# Designing a minibinder against shikimate kinase

The target is shikimate kinase from an Acidobacteriota bacterium.

Target sequence: MIPDRIFLVGFFGSGTDEVGRALADKIDRPLFSTDAVIEASARMPLAELYRKEGESSVRQRERRALVAVATGPPGVIVTGPGTFTDRGNRRTIQQSGVSVFIDASLEECLARAIERGQLRPDDESNERFTTLYEQRRPIYEEADLIVEPLGRPPEEIADEIVQRLEDRVWAEKLG

Starting binder: SEKEIEEFVKETLDYLKKRLSPKIYEEFKNDPEMEYITRQMAKLSPEKKKSYKKGLVELYGKR

A model of the two together, with the target as the first chain:
């Protein structure tokens, strides 16, 4: 039995967007991005929104975007890396669906962030990224499922997610 | 494709226009979050797309 709403959470560079696309295609459900909801509502790119309205405003918009997808049609929801760190957002997710932490290794996250131009490849940037990764990982572990990519392609990770969601011993969520 | 997505958005708006009051229809039409959500529904099976449109009428028809 596949829950109506599946929220993917994870650190910068964890690949939640690729896994989300693969999962959504596999189970024939829409893919929603909370960042895309924010951008649609604000009618501007997220980077510009941060510049014009500041971080506090973006966090407030993120909370509202999450509620919109949490009360909308069934789907796979990709969240931003900071979404799950907010206790209110964790509660919203718990009340509306199942959370899946894409527990990519620090090495995988670092490599992807550098590849995407999100992180400079220098020692200081690497150290700050590592510190944040270690600080946030225990919070992500509060997700309902934890899935390690282990270098697998997104389609194989999605297969595991489907199998674990269909498992009859998933009693504490389906009870 | 973008063409298929735009066709579904138009189809959805046409469906709602026939079934909702003008005021409520304009609220939906001008809601950028609902436009985003509707666009994501465009790639789904015909059965799920039909269910979505019916669900919108039920949700917005109570308002």
């Amino acid at each position: 039995m596949i829950p109506d709403r599946i929220f993917l959470v994870g650190f910068f560079g964890s690949g939640t967007d690729e896994v989300g696309r693969a999962l959504a295609d596999k189970i024939d459900r829409p893919l929603f991005s909370t960042d895309a909801v924010i951008e649609a509502s604000a009618r501007m790119p997220l980077a510009e929104l941060y510049r014009k309205e500041g971080e506090s405003s973006v966090r407030q918009r993120e909370r509202r975007a999450l509620v919109a997808v949490a009360t909308g049609p069934p789907g796979v929801i990709v969240t931003g890396p900071g979404t799950f760190t907010d206790r209110g957002n964790r509660r919203t997710i718990q009340q509306s669906g199942v959370s899946v932490f894409i527990d990519a290794s620090l090495e995988e996250c670092l490599a992807r962030a550098i590849e995407r131009g999100q992180l400079r490849p220098d020692d200081e940037s690497n150290e700050r990224f590592t510190t944040l990764y270690e600080q946030r990982r225990p919070i992500y572990e509060e997700a309902d499922l934890i899935v390690e990519p282990l270098g697998r392609p997104p389609e194989e990770i999605a297969d595991e997610i489907v199998q674990r969601l269909e498992d009859r011993v998933w009693a504490e969520k389906l009870g | 494709s973008e063409k298929e997505i735009e066709e579904f958005v138009k189809e959805t708006l046409d469906y709602l226009k026939k079934r909702l009051s003008p005021k409520i229809y304009e609220e939906f039409k001008n809601d950028p979050e609902m436009e985003y959500i509707t666009r994501q529904m465009a790639k789904l099976s015909p059965e799920k797309k039909k269910s979505y449109k019916k669900g919108l009428v039920e949700l917005y028809g109570k308002r």

All structures and binding outcomes here come from computational prediction, not from measurement.

## Round 1: Q40->L and L44->V

What do Q40->L in the binder's third helix and L44->V in the following loop do? Predicted binding is much weaker, and the starting sequence remains the parent. Q40 packs against target F32, and L44 against target R29 and P30. The variant has no reliable pose, so neither substitution can be singled out.

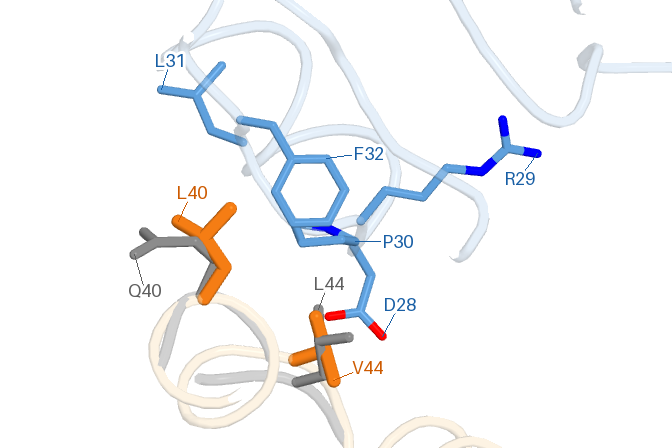
L44->V and Q40->L overlaid on the parent's pose, with old side chains gray, new ones orange and target residues D28 to F32 blue. Here and below, any dashes link polar atoms that lie close in one sampled model; the text counts only contacts that most of the models share.

## Round 2: E33->L and S45->F

How does the binder fare with E33->L in helix 3 and S45->F in the loop? The pair is a predicted loss and is dropped. F45 packs on target D28, which serine only grazes, and hydrogen-bonds to it through the backbone. However, L33 keeps only target V37 of glutamate's partners, V37 and S41, and binder Y52 leaves target P73.

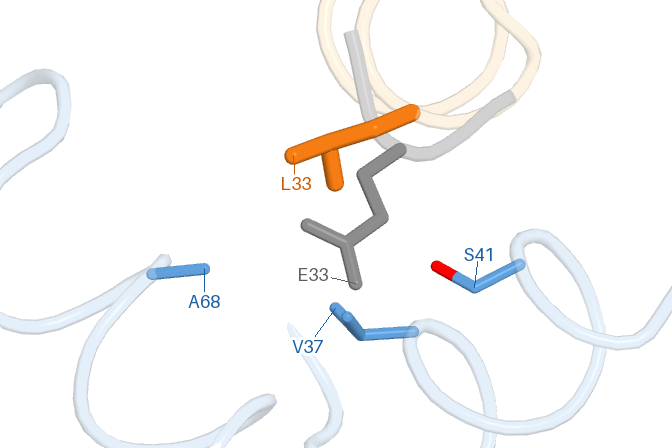
E33->L beside target V37, S41 and A68.

## Round 3: L44->I and L59->T

What follows from L44->I in the loop and L59->T in helix 4? The modelled interface improves, and both enter the parent sequence. Like leucine, I44 rests on target R29 and P30, while position 59 has no steady contact either way. Nearby, binder S45 gains hydrogen bonds to target D28, and binder K48 to the backbone of target I27. The branched isoleucine may settle the loop, though its effect is not isolated.

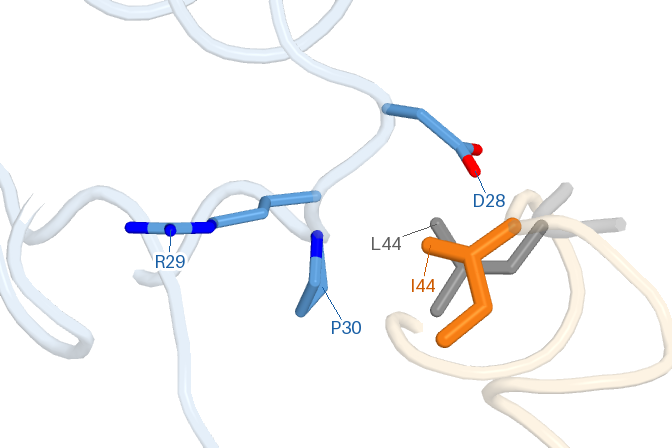
L44->I beside target D28, R29 and P30.

## Round 4: I24->V and I44->V

Does trimming two isoleucines, with I24->V in helix 2 and I44->V in the loop, matter? It is predicted to strengthen binding, and both valines are kept. Position 24 stays off the target and V44 still packs on target R29 and P30, so the contacts do not explain the gain. Since valine is tolerated here, Q40->L becomes the likelier cause of the round 1 result.

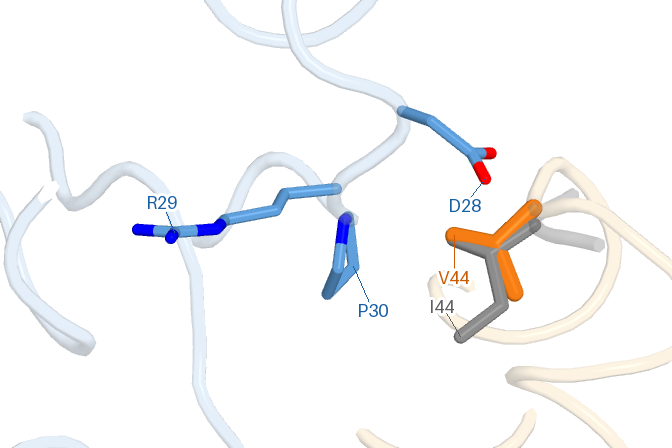
I44->V beside target D28, R29 and P30.

## Round 5: I37->Q and K43->I

What happens with I37->Q and K43->I, both in helix 3? Predicted binding is weaker, so the parent stands. I43 removes a positive charge near target R21 but makes little contact, and binder E33 gains a salt bridge to target R64. Q37 still lies against target F32 and P73, where a polar amide probably suits the nonpolar rings less well than isoleucine.

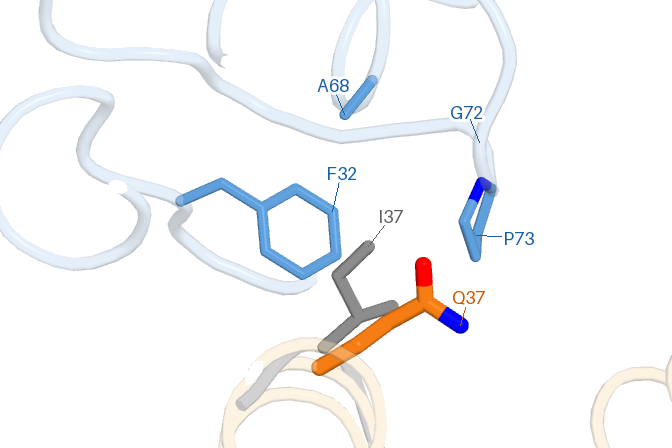
I37->Q among target F32, A68, G72 and P73.

## Round 6: E33->W and I37->W

What do two tryptophans in helix 3, E33->W and I37->W, bring? A large predicted loss follows, and neither is kept. W33 adds target A68, and W37 reaches beyond target F32 and P73 to V37, A68 and V69. Yet binder M41 and Y52 both lose target P73, and binder K48 loses its bond to target I27. The bulky rings may prevent the rest of the binder from seating.

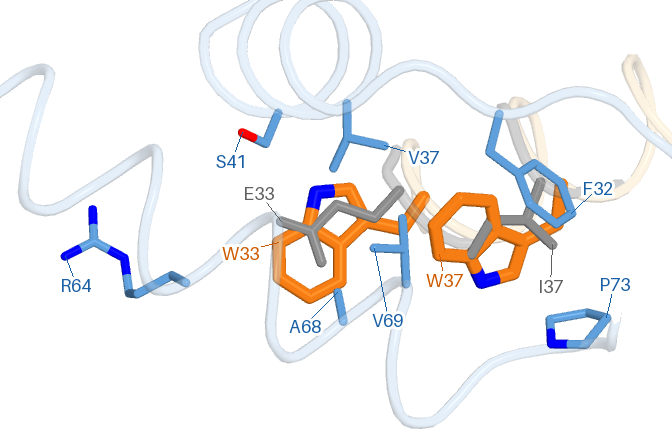
I37->W and E33->W with target F32, V37, A68, V69 and P73.

## Round 7: Y36->V and S45->G

How do the smaller side chains of Y36->V in helix 3 and S45->G in the loop perform? The modelled interface deteriorates sharply, leaving the parent unchanged. Y36 packs on target F32, A36 and V37 and hydrogen-bonds to the S33 backbone. In a different pose, V36 touches only target V37 and S41, and G45 lacks serine's bonds to target D28. Two anchors appear to go at once.

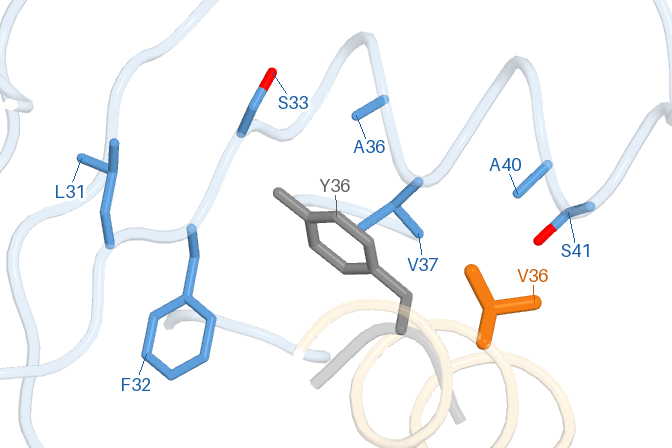
Y36->V near target F32, S33, A36, V37 and S41.

## Round 8: Y36->F and K43->R

What about the conservative helix 3 pair Y36->F and K43->R? It is predicted to be strongly deleterious and is discarded. F36 retains the ring's packing and adds target A40, but has no hydroxyl to bond with the target S33 backbone. R43 gains a salt bridge to target D25 while pressing against the like-charged R21. Either the missing hydroxyl or repulsion could be responsible.

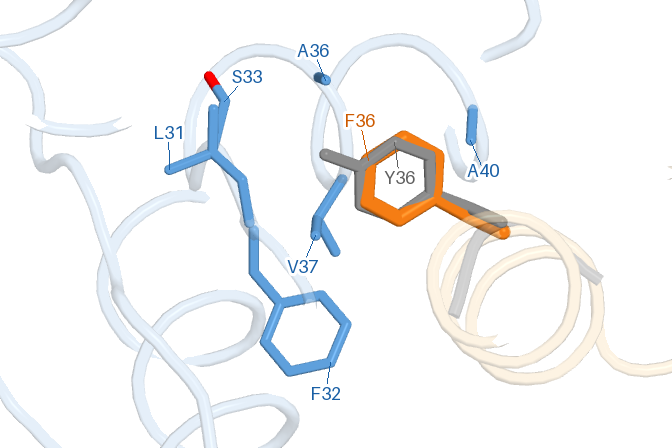
Y36->F near target F32, S33, A36, V37 and A40.

## Round 9: E33->Y and Q40->R

Where do E33->Y and Q40->R, again in helix 3, lead? Predicted binding falls far below the parent's, and both are dropped. Y33 extends to target R64, A65 and A68. R40 keeps target F32 and bonds to the L31 backbone, but brings positive charge near R21. Binder P32, V44 and S45 each lose contact with a partner, suggesting that the new interactions come at the expense of the existing fit.

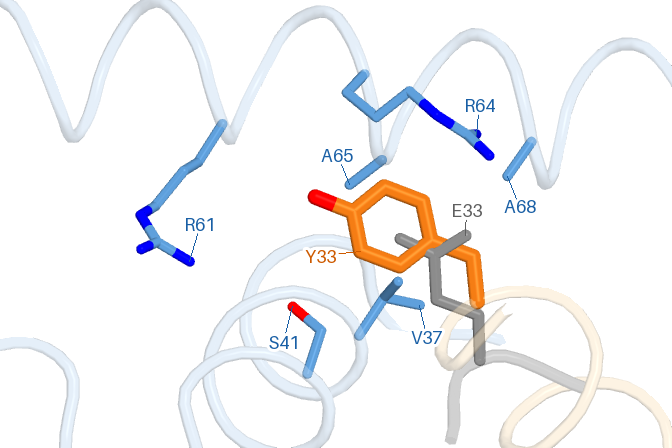
E33->Y with target V37, S41, R64, A65 and A68.

## Round 10: V44->Q and Y52->F

What is the effect of V44->Q in the loop and Y52->F in helix 4? They are predicted to weaken binding greatly, so the parent stays. Q44 still packs on target R29 and P30, and F52 on target P73. However, the hydrogen bonds from binder S45 to target D28 and binder K48 to target I27 vanish. These arose in round 3, so the loop may need a compact, branched residue at 44 to hold them.

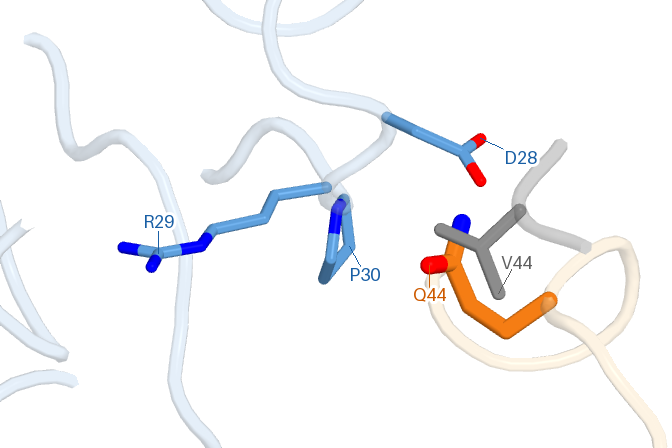
V44->Q beside target D28, R29 and P30.

## Round 11: K43->D and V44->R

How does the binder respond to K43->D at the end of helix 3 and V44->R next door? The result is a large predicted loss, and neither carries forward. No dependable pose emerges. Aspartate could in principle complement target R21, but arginine puts a long, positive side chain where valine meets target R29 and P30, possibly causing repulsion.

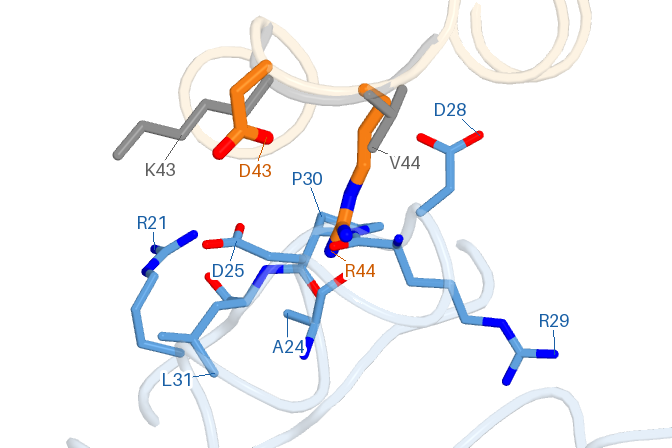
V44->R and K43->D overlaid on the parent's pose, near target R21, D25, R29 and P30.

## Round 12: E33->K and Y52->R

What comes of adding positive charge through E33->K in helix 3 and Y52->R in helix 4? The modelled interface deteriorates markedly, and the parent is retained. The pose shifts: K33 trades target S41 for A68, R52 moves from target P73 to P30, and binder M41 loses P30. Arginine is probably a poor replacement for an aromatic ring lying against proline.

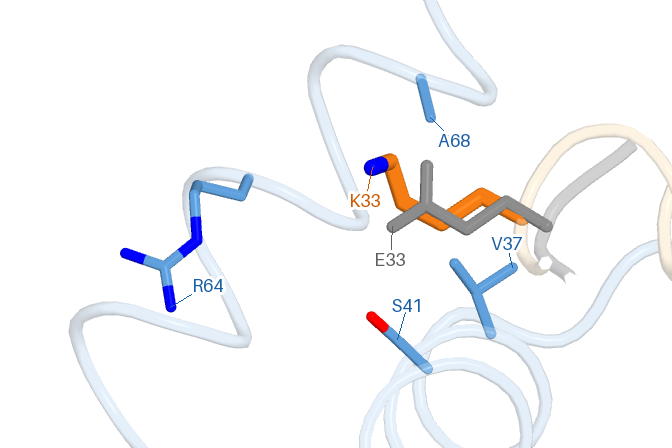
E33->K with target V37, S41, R64 and A68.

## Round 13: Q40->G and K48->Y

What do Q40->G in helix 3 and K48->Y in helix 4 change? Predicted binding is far weaker, with no trustworthy pose, and both are set aside. Glycine has no side chain to cover target F32 and tends to destabilize helices. Tyrosine cannot reproduce K48's salt bridge to target D28, part of a grip that includes the I27 and D28 backbone.

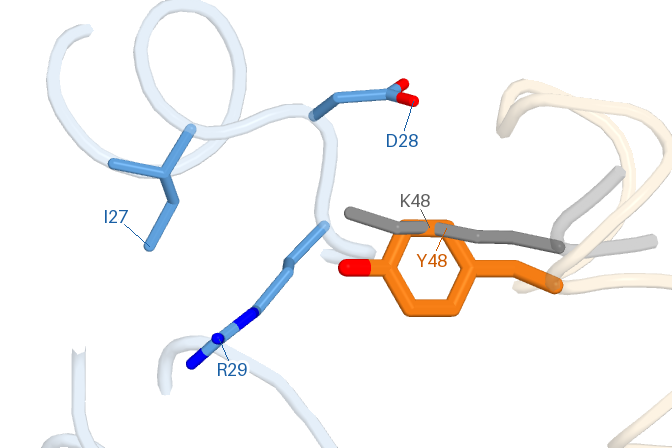
K48->Y beside target I27, D28 and R29.

## Round 14: P32->I and S45->T

How do P32->I, early in helix 3, and S45->T in the loop turn out? They are predicted to be highly deleterious and are not adopted. The variant's pose is too uncertain to read. In the parent, P32 packs on target A40 and S41, and S45 bonds to target D28. Losing proline's rigidity or crowding the loop with a methyl group are both possible explanations.

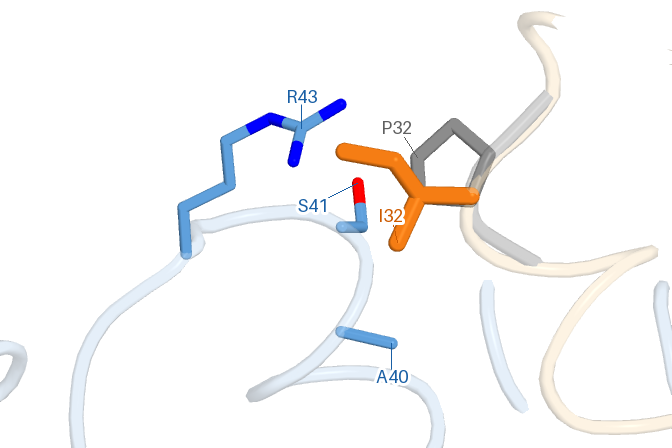
P32->I overlaid on the parent's pose, near target A40, S41 and R43.

## Round 15: V24->G and K53->M

What difference do V24->G in helix 2 and K53->M in helix 4 make? The pair is predicted to be roughly neutral, and the parent sequence is unchanged. Neither position steadily touches the target before or after, which fits the lack of effect.

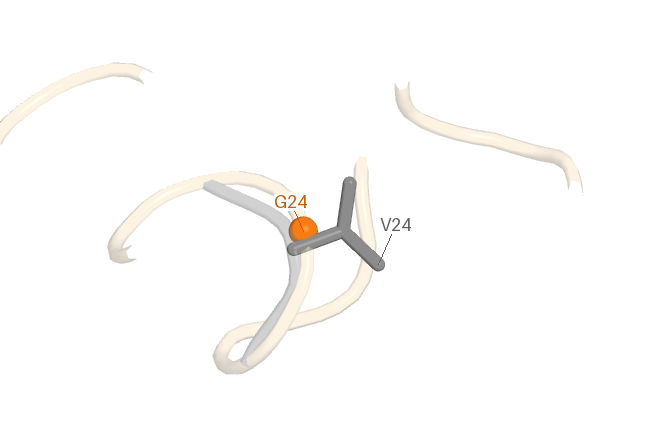
V24->G, with no target residue close enough to draw.

## Round 16: Q40->K and V44->E

What results from the opposite charges of Q40->K in helix 3 and V44->E in the loop? Predicted binding drops steeply, and the parent stays. No pose is reliable. Lysine may be unfavorable near target R21, while glutamate, despite the nearby target R29, would bring negative charge close to D28 and replace nonpolar packing on P30.

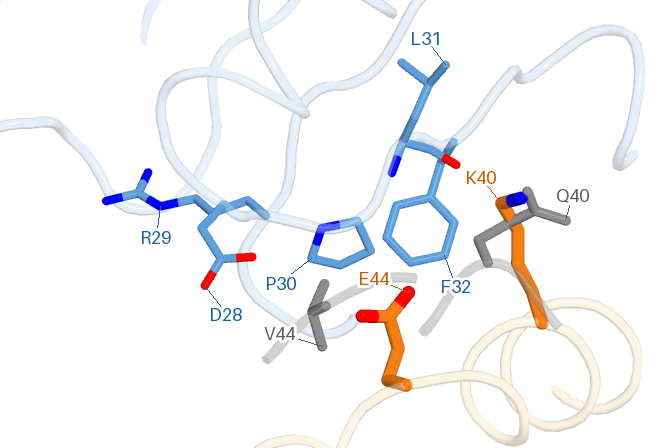
Q40->K and V44->E with target D28 to F32.

## Round 17: E6->D and D31->A

What do E6->D in helix 1 and D31->A in the loop before helix 3 do? They are predicted to be beneficial, and both are kept. Neither position has a steady target contact, so any effect is presumably indirect. Binder Q40 gains a hydrogen bond to the target L31 backbone, V44 adds target D28, and Y52 adds target P30. Meanwhile, binder E33 leaves target V37 and S41, and K48 loses its salt bridge.

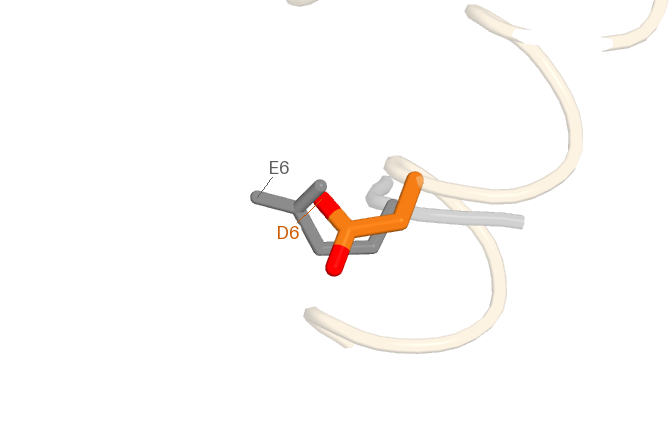
E6->D, with no target residue close enough to draw.

## What this target wants from a binder

The best design comes from round 17 and differs from the start by E6->D, I24->V, D31->A, L44->V and L59->T. Its predicted binding is much stronger, with a confidently modelled interface.

Final binder: SEKEIDEFVKETLDYLKKRLSPKVYEEFKNAPEMEYITRQMAKVSPEKKKSYKKGLVETYGKR

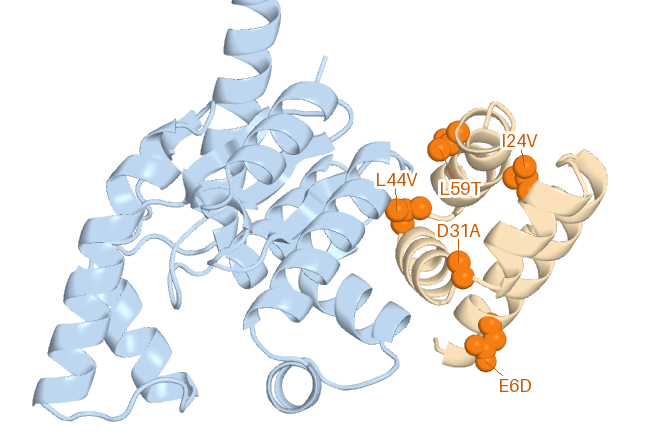
The final complex, with the target pale blue, the binder pale orange and side chains that differ from the start as orange spheres.

Because substitutions come in pairs, each preference is an inference. Around target F32, the predictions favor tyrosine at binder position 36, offering a ring and a hydroxyl for the S33 backbone, a medium nonpolar residue such as I37, and the neutral amide of Q40 for the L31 backbone. Binder P32 adds packing on target A40.

Target P30 and P73 suit nonpolar and aromatic cover from binder M41 and Y52. In the final model, Y52 also bonds to the target P74 backbone, while binder L56 and T59 pack on target P73 and G72. Along target D28 to P30, the predictions favor a compact, branched residue at binder position 44, with S45 and K48 supplying hydrogen bonds.

They disfavor bulky aromatics at binder positions 33 and 37, polar or charged residues at 44, and replacing Y36, Q40 or Y52. Extra contacts at one position are a poor trade when the rest of the modelled interface loosens.